Designing an antibody Fv against an SCP-2 sterol transfer family protein

The binder covers a patch of this gammaproteobacterial protein where helices rich in methionine, phenylalanine and leucine lie beside a short strand and several polar, charged loops. All structures and outcomes here are computed, so each change in binding is a prediction rather than a measurement.

Target sequence: MTKFDLLLVFMAGRMQYLSHHHAGFMAMLHNRQFVIQLQTSDMSSVRYFSIKNRRIRSHAQAHNKPDFSLSFKDADYAVKILSKATPMAFMKGMQEGNIKMEGDFGLLMWFNNAAKYLQPDVPKPVRQAIKWVKSQRQNKRQAA

Starting design: VH: DVQLQESGPSLVKPSQTLSLTCSVTGDSLNLIIWSWIRKFPGNRLEYMGYVLLDGRTYYNPSLKSRISITRDTSKNQYYLDLNSVTTEDTATYYCANYGFDYWGQGTLVTVSA VL: DIVLTQSPATLSVTPGNSVSLSCRASQSKNNFLHWYQQKSHESPRLLIKAADERVSGIPSRFSGSGSGTDFTLSINSVETEDFGMYFCQQTYRKTVTFGGGTKLEIK

The two are predicted to dock like this:
């Protein structure tokens, strides 16, 4: 059981919860049917997510024909990239050959939007404090 | 803000190769997949193909023997080569990202003797 | 291959009236059908993505609906700036397909 396997279980549970409790995420499931698969290149970790009839199902196995798949070079790298959840980190991973995608690339955009909802809810004052601290650290690096 | 600009010749003779460049300027958003699309006289759109950031391509089967899409990530440039053109290749050519929310202004290419 | 059939080919409307544009897919693959507007001498502009998601900055008089093989773009109270070409487009795996377009014209 890798950290990536645990992250995939968390994502599955979080998305299933949001599908019943969050209007914005429920809207993302409306009128959609597809299968997205996340995996390591050697398939030592794999999970697919099936979206149909406004429901999400998930299985810790390879699907016969996923509509879209993302392969990460290994589990530690997958956790690193998915925890950052930034377009820049993803692009760099693709350029370096550490991320490979297959299938319907329109579903990458769906996945990227879904990832916005997977972050824990943080009270607005705490979010502002975190954002302010990050800006101070970046200003120090630029000034140095 | 991202801007895409097509450039290349506006007139190409039959049997020659049409070569176009798409230059990306400004802040890049998610630039993973880049496409070429053309619009014929009569307003029909045709998807020509794409290139991924890792160099893989997809070409419309109707063009696959004649088309090449390549990239230079260090220059943020994407290239279209269409071989053995005929007058039926006269069209306005666009580059666009795969989300199709960023399009170039288009460049009219006329194929005429 | 998926074929997208748009109807009507031309739609004449008086400003202020409402219209519906049809796009029919030859197969039911997914609802990743998108709608574009293209005015004369301009590039295509994405209006609606994934059948019913209006893009940020698009006026609320534009809406999309449908699933399976039948999709509709609705324009409530057409304005003079709305005249032009409208295209549907579907992505499925590697392929991208455009419909033949509907010309929206005055009267």
């Amino acid at each position: 059981m890798t950290k990536f396997d645990l992250l995939l279980v968390f994502m599955a549970g979080r998305m299933q919860y949001l599908s019943h409790h969050h209007a914005g995420f429920m809207a993302m499931l409306h009128n959609r049917q597809f299968v997205i698969q996340l995996q390591t290149s050697d398939m030592s970790s794999v999970r697919y997510f099936s979206i149909k009839n406004r429901r999400i199902r998930s299985h810790a196995q390879a699907h016969n024909k996923p509509d879209f798949s993302l392969s990460f070079k290994d589990a530690d790298y997958a956790v690193k990239i998915l925890s950052k959840a930034t377009p820049m980190a993803f692009m760099k991973g693709m350029q370096e050959g550490n991320i490979k995608m297959e299938g319907d690339f329109g579903l990458l955009m769906w996945f990227n939007n879904a990832a916005k909802y997977l972050q824990p809810d943080v009270p607005k004052p705490v979010r502002q404090a975190i954002k302010w601290v990050k800006s101070q650290r970046q200003n120090k690096r630029q000034a140095a | 803000d991202v801007q895409l600009q097509e450039s290349g010749p506006s007139l190409v003779k039959p049997s020659q190769t049409l070569s176009l460049t798409c230059s990306v300027t400004g802040d890049s958003l998610n630039l993973i997949i880049w496409s070429w699309i053309r619009k014929f006289p009569g307003n029909r759109l045709e998807y020509m193909g794409y290139v991924l950031l890792d160099g893989r391509t997809y070409y419309n089967p109707s063009l696959k023997s004649r088309i090449s899409i390549t990239r230079d990530t260090s220059k943020n440039q994407y290239y279209l080569d269409l071989n053995s053109v005929t007058t039926e290749d006269t069209a306005t050519y666009y580059c666009a990202n795969y989300g199709f929310d960023y399009w170039g202004q288009g460049t009219l290419v006329t194929v005429s003797a | 291959d998926i074929v997208l059939t748009q109807s009507p080919a031309t739609l004449s409307v008086t400003p202020g009236n409402s219209v519906s544009l049809s796009c029919r897919a030859s197969q039911s693959k997914n609802n990743f059908l998108h709608w574009y507007q293209q005015k004369s001498h301009e590039s295509p502009r994405l209006l609606i993505k994934a059948a019913d998601e209006r893009v940020s900055g698009i006026p609320s008089r534009f809406s999309g609906s449908g699933s399976g093989t039948d999709f509709t773009l609705s324009i409530n109270s057409v304005e003079t700036e709305d005249f032009g070409m409208y295209f549907c487009q579907q992505t499925y795996r590697k392929t991208v397909t455009f419909g033949g377009g509907t010309k929206l014209e005055i009267k």

Numbering runs sequentially along each chain. Binder residues are labelled VH or VL, and all others belong to the target.

Trial 1. What does VH D27V + VH I32V do to the starting design? Both swaps are in CDR-H1, where VH D27 has no lasting contact and VH I32 rests against target F90 and M94. Result: predicted binding is stronger, and both swaps are kept. VH V27 meets P87 and M88, while VH V32 holds the old contacts and adds M101. Valine probably suits this greasy helix better than a charged aspartate, though either swap could account for the gain.

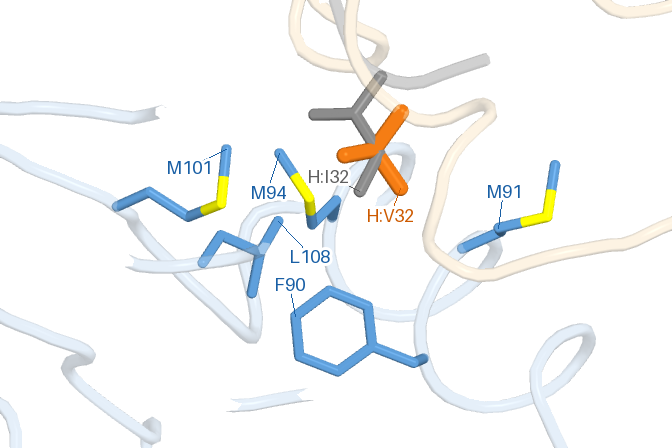
VH I32V near target F90, M94 and M101, with the old side chain gray, the new one orange and target residues blue. These views use one predicted model apiece and draw its polar contacts as dashes; some don't hold up in repeat predictions, and the text doesn't count them.

Trial 2. How does VH L31F + VL K49I + VL D52E compare with the best design so far? VH L31 grazes target M91, framework residue VL K49 grazes N113, and VL D52 in CDR-L2 lightly touches H30 and R32. Result: the variant scores below it and is dropped. The first two positions stay marginal, and VL E52 settles against H30. VL N31 loses its hydrogen bond to the target N31 backbone and VL E53 its salt bridge with R32, which may outweigh a new contact between VH V27 and M91.

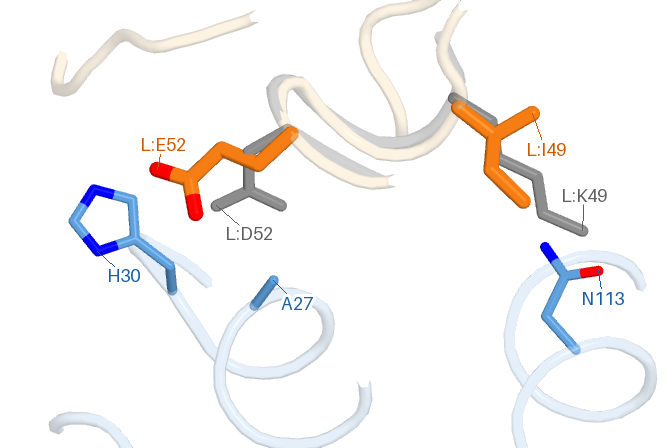
VL D52E and VL K49I near target A27, H30 and N113, with the old binder laid onto the new pose.

Trial 3. What follows from VH N30S + VH I33L + VL K94G? In CDR-H1, VH N30 lies against target M109 and VH I33 against M101 and F105, while VL K94 in CDR-L3 makes no regular contact. Result: the predicted effect is positive, and all three swaps carry forward. VH S30 only brushes M109, VH L33 keeps F105 but not M101, and VL G94 comes just within reach of G103, D104 and F105. Elsewhere, VH L29 gains L108 and VH Y98 gains G106, though VH V27 loses P87. The smaller side chains may let neighbouring residues settle closer.

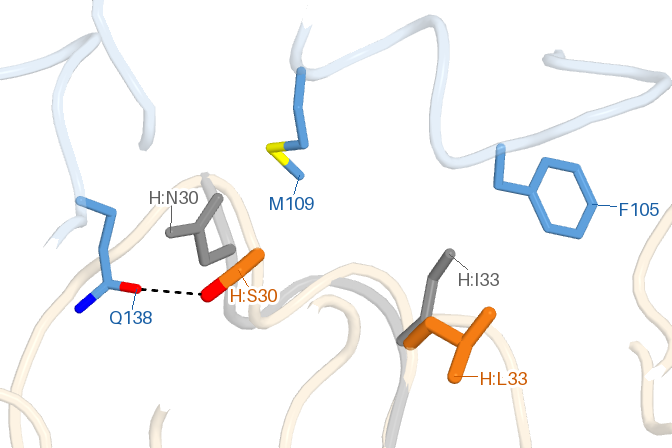
VH I33L and VH N30S near target F105 and M109, with the old binder laid onto the new pose.

Trial 4. What about VH L53F + VH Y102I + VL S56N? VH L53 in CDR-H2 sits against target M91, M94 and Q95, and the other two residues have no consistent contact. Result: this variant is predicted to bind far worse and is set aside. It cannot be placed reliably on the target. A rigid ring may fit that helix less well than leucine, but the other swaps could also matter.

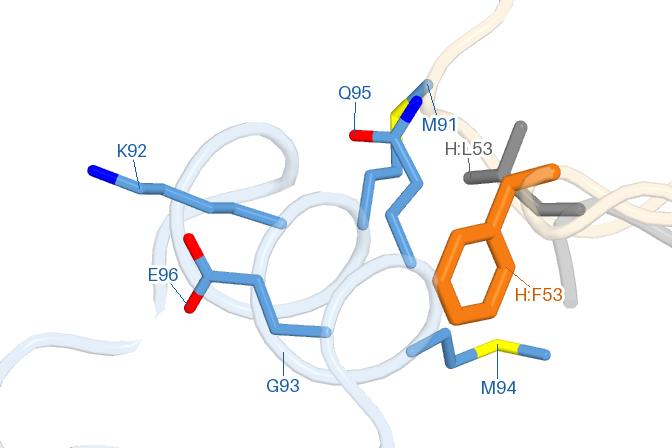
VH L53F near target M91, M94 and Q95, with the variant laid onto the earlier pose.

Trial 5. How does the interface respond to VH Y50W + VL F32M + VL D52N? VH Y50 leans on target F105 and VL F32 on L107, and VL D52 now has a hydrogen bond to target N31 and a salt bridge with R32. Result: predicted binding is much weaker, so the swaps are discarded. No dependable pose emerges. Crowding at F105, the loss of a ring at L107 and the loss of a charge at R32 are all plausible causes.

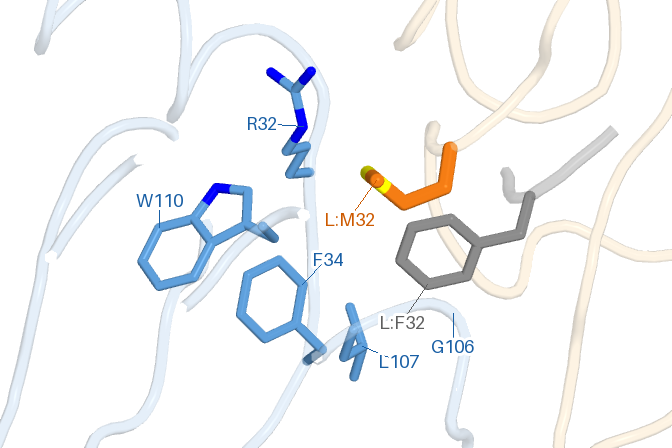
VL F32M near target R32, F34 and L107.

Trial 6. What happens with VH L52F + VH L53F + VH Y98H? VH L52 touches target F105, and VH L53 touches M91, M94 and Q95. VH Y98 in CDR-H3 lies along F105 and G106 and hydrogen-bonds to the G106 backbone. Result: the variant scores far below the best design so far and is dropped. Its placement is uncertain. VH L53F recurs from trial 4, which raises suspicion of a ring there without proving the case.

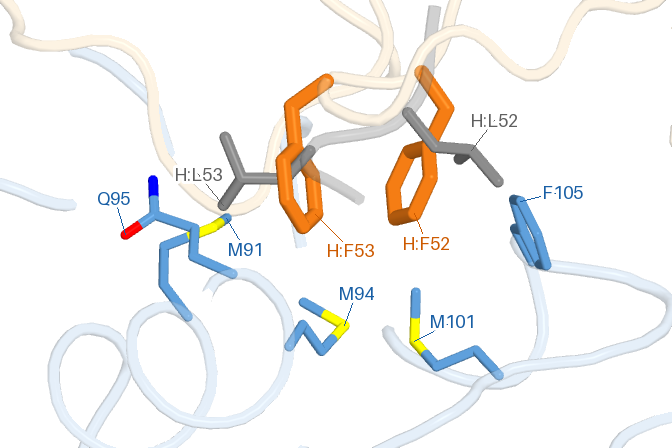
VH L53F and VH L52F near target M91, M94, Q95 and F105.

Trial 7. What is the effect of VH G99P + VL K29R + VL N31T? VH G99 in CDR-H3 and VL K29 in CDR-L1 have no stable contact, while VL N31 hydrogen-bonds to target N31, including its backbone. Result: the design is predicted to bind better, and all three swaps stay. VH P99 and VL R29 still make no regular contact, and VL T31 merely skims target N31 and R32. However, VH Y98 gains a hydrogen bond to D104, VL F32 meets D104, and VL N30 bonds to the Q33 backbone. VH L29 loses L108, and VL R93 loses a backbone bond to D104. The benefit seems indirect, perhaps from proline stiffening its loop or from CDR-L1 reseating.

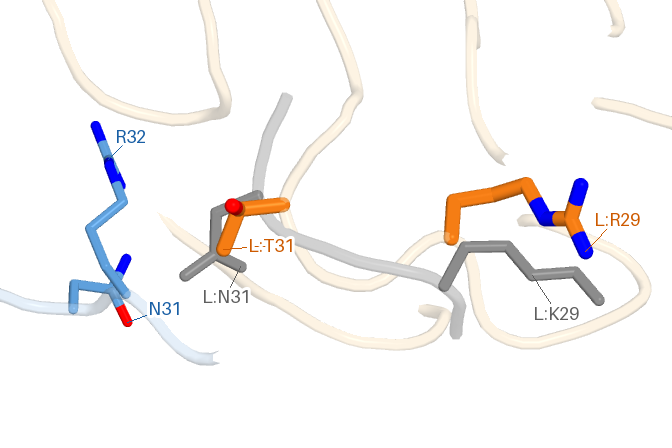
VL N31T and VL K29R near target N31 and R32.

Trial 8. Where does VH S30M + VH R56Y + VL F32G lead? VH S30 grazes target M109, and VL F32 rests on D104 and L107. VH R56 in CDR-H2 lies against the like-charged K100, hydrogen-bonds to the M101 backbone and forms a salt bridge with E102. Result: the predicted effect is strongly negative, and nothing is kept. The contacts cannot be read with confidence. Tyrosine cannot replace the salt bridge and glycine has no side chain to cover L107, so either loss could be responsible.

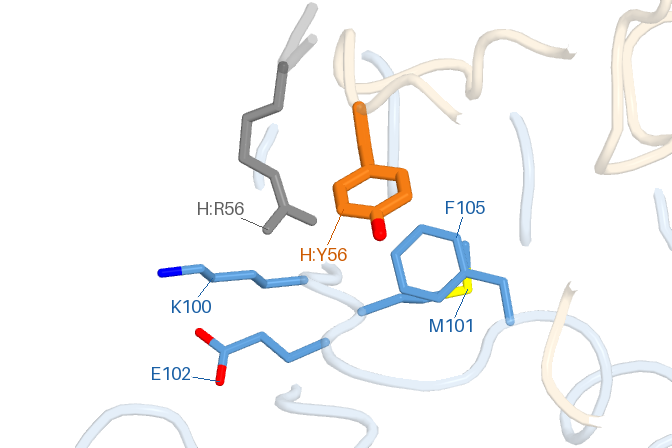
VH R56Y near target K100, M101 and E102.

Trial 9. What comes of VH Y98W + VL Y92W? VH Y98 lies along target F105 and G106, with hydrogen bonds to D104 and the G106 backbone, and VL Y92 in CDR-L3 bonds to D67. Result: predicted binding is about the same, so the tyrosines remain. VH W98 keeps the packing, VL W92 just reaches D104, and the tyrosines' hydrogen bonds are gone. Those bonds may add little, or a new contact between VH P99 and M109 may offset their loss.

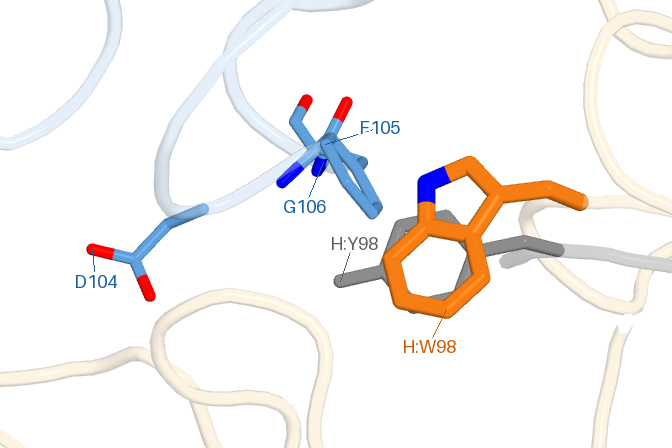
VH Y98W near target D104, F105 and G106.

Trial 10. How does VH W34L + VL V96L fare? Neither VH W34 in CDR-H1 nor VL V96 in CDR-L3 makes lasting contact with the target. Result: the pair scores far below the best design so far and is dropped. The model finds no trustworthy pose, and the contacts do not explain why. These residues may support the binding loops from within the Fv.

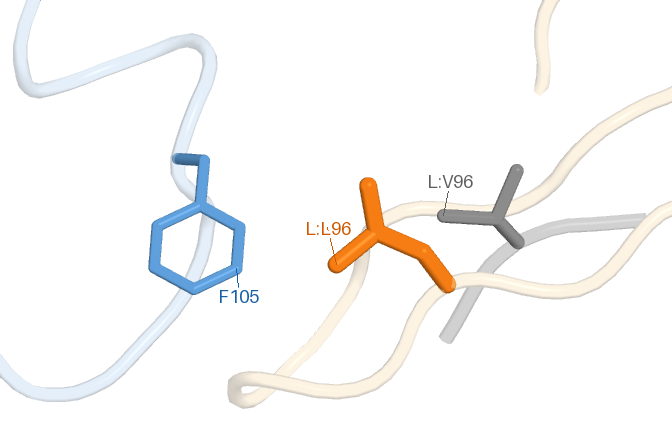
VL V96L near target F105.

Trial 11. What does VH V27D + VL Y92D bring? VH V27 sits against target P87 and M88, and VL Y92 hydrogen-bonds to D67. Result: predicted binding is far weaker, and both swaps are rejected. No reliable pose is found. One aspartate would face a nonpolar patch and the other a like charge, so both are plausibly unfavorable.

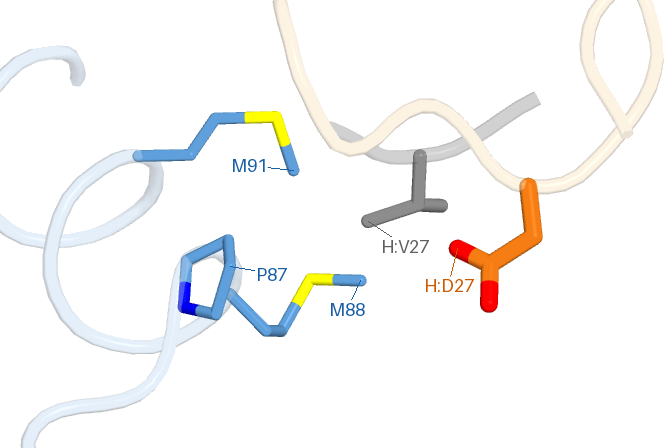
VH V27D near target P87, M88 and M91.

Trial 12. What changes with VH L33I + VL T31N + VL V96I? The first two swaps restore starting residues. VH L33 touches target F105, VL T31 skims N31 and R32, and VL V96 has no regular contact. Result: the variant is predicted to bind worse and is not kept. VH I33 still meets F105, VL N31 regains its bond to the target N31 backbone, and VL I96 stays out of contact. VL E53 pairs with R32, and the backbones of VL R93 and VL G94 bond to D104. However, VH Y98 loses its bonds to D104 and G106, and VL F32 leaves D104. This rearrangement may be the cost, though trial 9 suggests the VH Y98 bonds alone are not decisive.

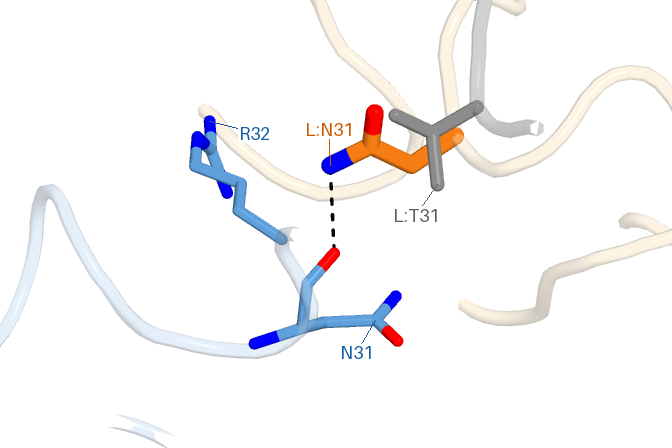
VL T31N near target N31 and R32.

Trial 13. And VH V27D + VL T31N? Both swaps restore starting residues, replacing the valine against target P87 and M88 and the threonine that skims N31 and R32. Result: the predicted effect is strongly negative, so neither is retained. The pose shifts, and neither new residue holds a contact. VH L53 loses M94, and both VL A50 and VL D52 lose their bonds with R32. Together with trials 1 and 11, this suggests that valine at VH 27 helps anchor the binder, although it is never swapped alone.

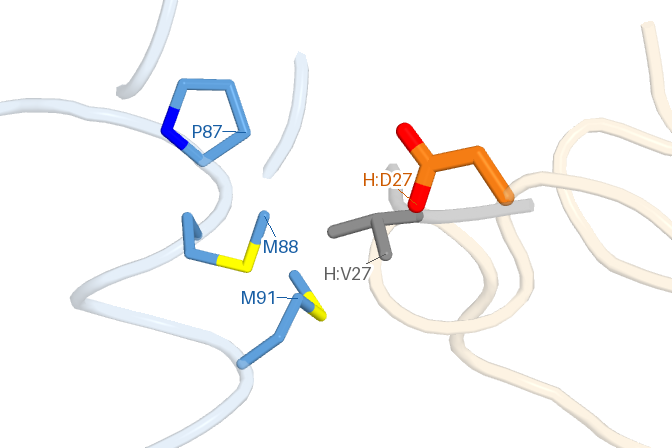
VH V27D near target P87, M88 and M91.

Trial 14. What results from VL N30G + VL F32Y + VL T91K? VL N30 hydrogen-bonds to the target Q33 backbone, VL F32 rests on D104 and L107, and VL T91 in CDR-L3 brushes D104. Result: this variant scores far below the best design so far and is discarded. Its position on the target is unresolved. Glycine may loosen CDR-L1, or the added hydroxyl or long lysine may not fit near D104.

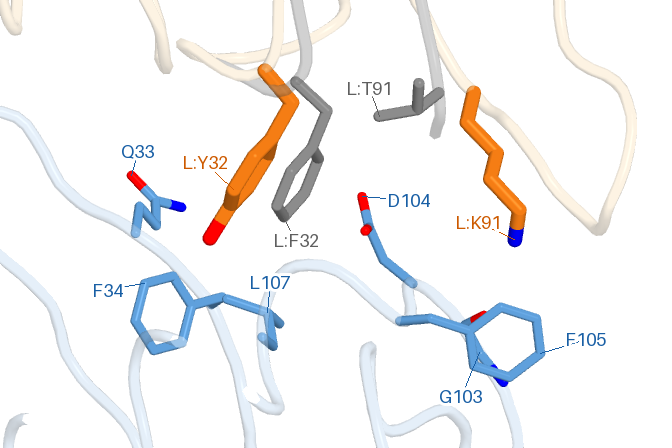
VL F32Y and VL T91K near target Q33, D104 and L107, with the variant laid onto the earlier pose.

The overall best is the design from trial 7, which also carries the swaps of trials 1 and 3. It is predicted to bind far better than the start, with a confidently modelled interface.

Final design: VH: DVQLQESGPSLVKPSQTLSLTCSVTGVSLSLVLWSWIRKFPGNRLEYMGYVLLDGRTYYNPSLKSRISITRDTSKNQYYLDLNSVTTEDTATYYCANYPFDYWGQGTLVTVSA VL: DIVLTQSPATLSVTPGNSVSLSCRASQSRNTFLHWYQQKSHESPRLLIKAADERVSGIPSRFSGSGSGTDFTLSINSVETEDFGMYFCQQTYRGTVTFGGGTKLEIK

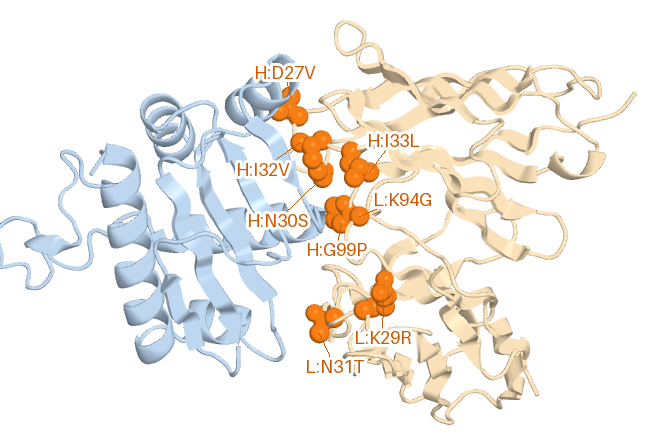
The final complex, with the target pale blue, the binder pale orange and side chains that differ from the start as orange spheres.

The predictions favor aliphatic side chains along the target's helical face from P87 to Q95: valine at VH 27 and 32, and leucine at VH 29, 31 and 53. Target F105 is surrounded by the nonpolar and aromatic VH L33, Y50, L52 and Y98, and tryptophan appears tolerated at VH 98. VL F32 covers D104 and L107.

Around that core, the favored design matches charges: VH R56 with E102, VL D52 with R32, and VL R93 with D67. VL N30 bonds to the Q33 backbone. Serine at VH 30, proline at VH 99, arginine at VL 29, threonine at VL 31 and glycine at VL 94 belong to the favored combinations despite little direct contact.

The predictions argue against aspartate at VH 27, bulkier rings in CDR-H2, removing the partners of E102 or R32, and replacing VL F32 or the pair VH W34 and VL V96. Every trial combines swaps, so these preferences are firmer for the combinations than for any single position.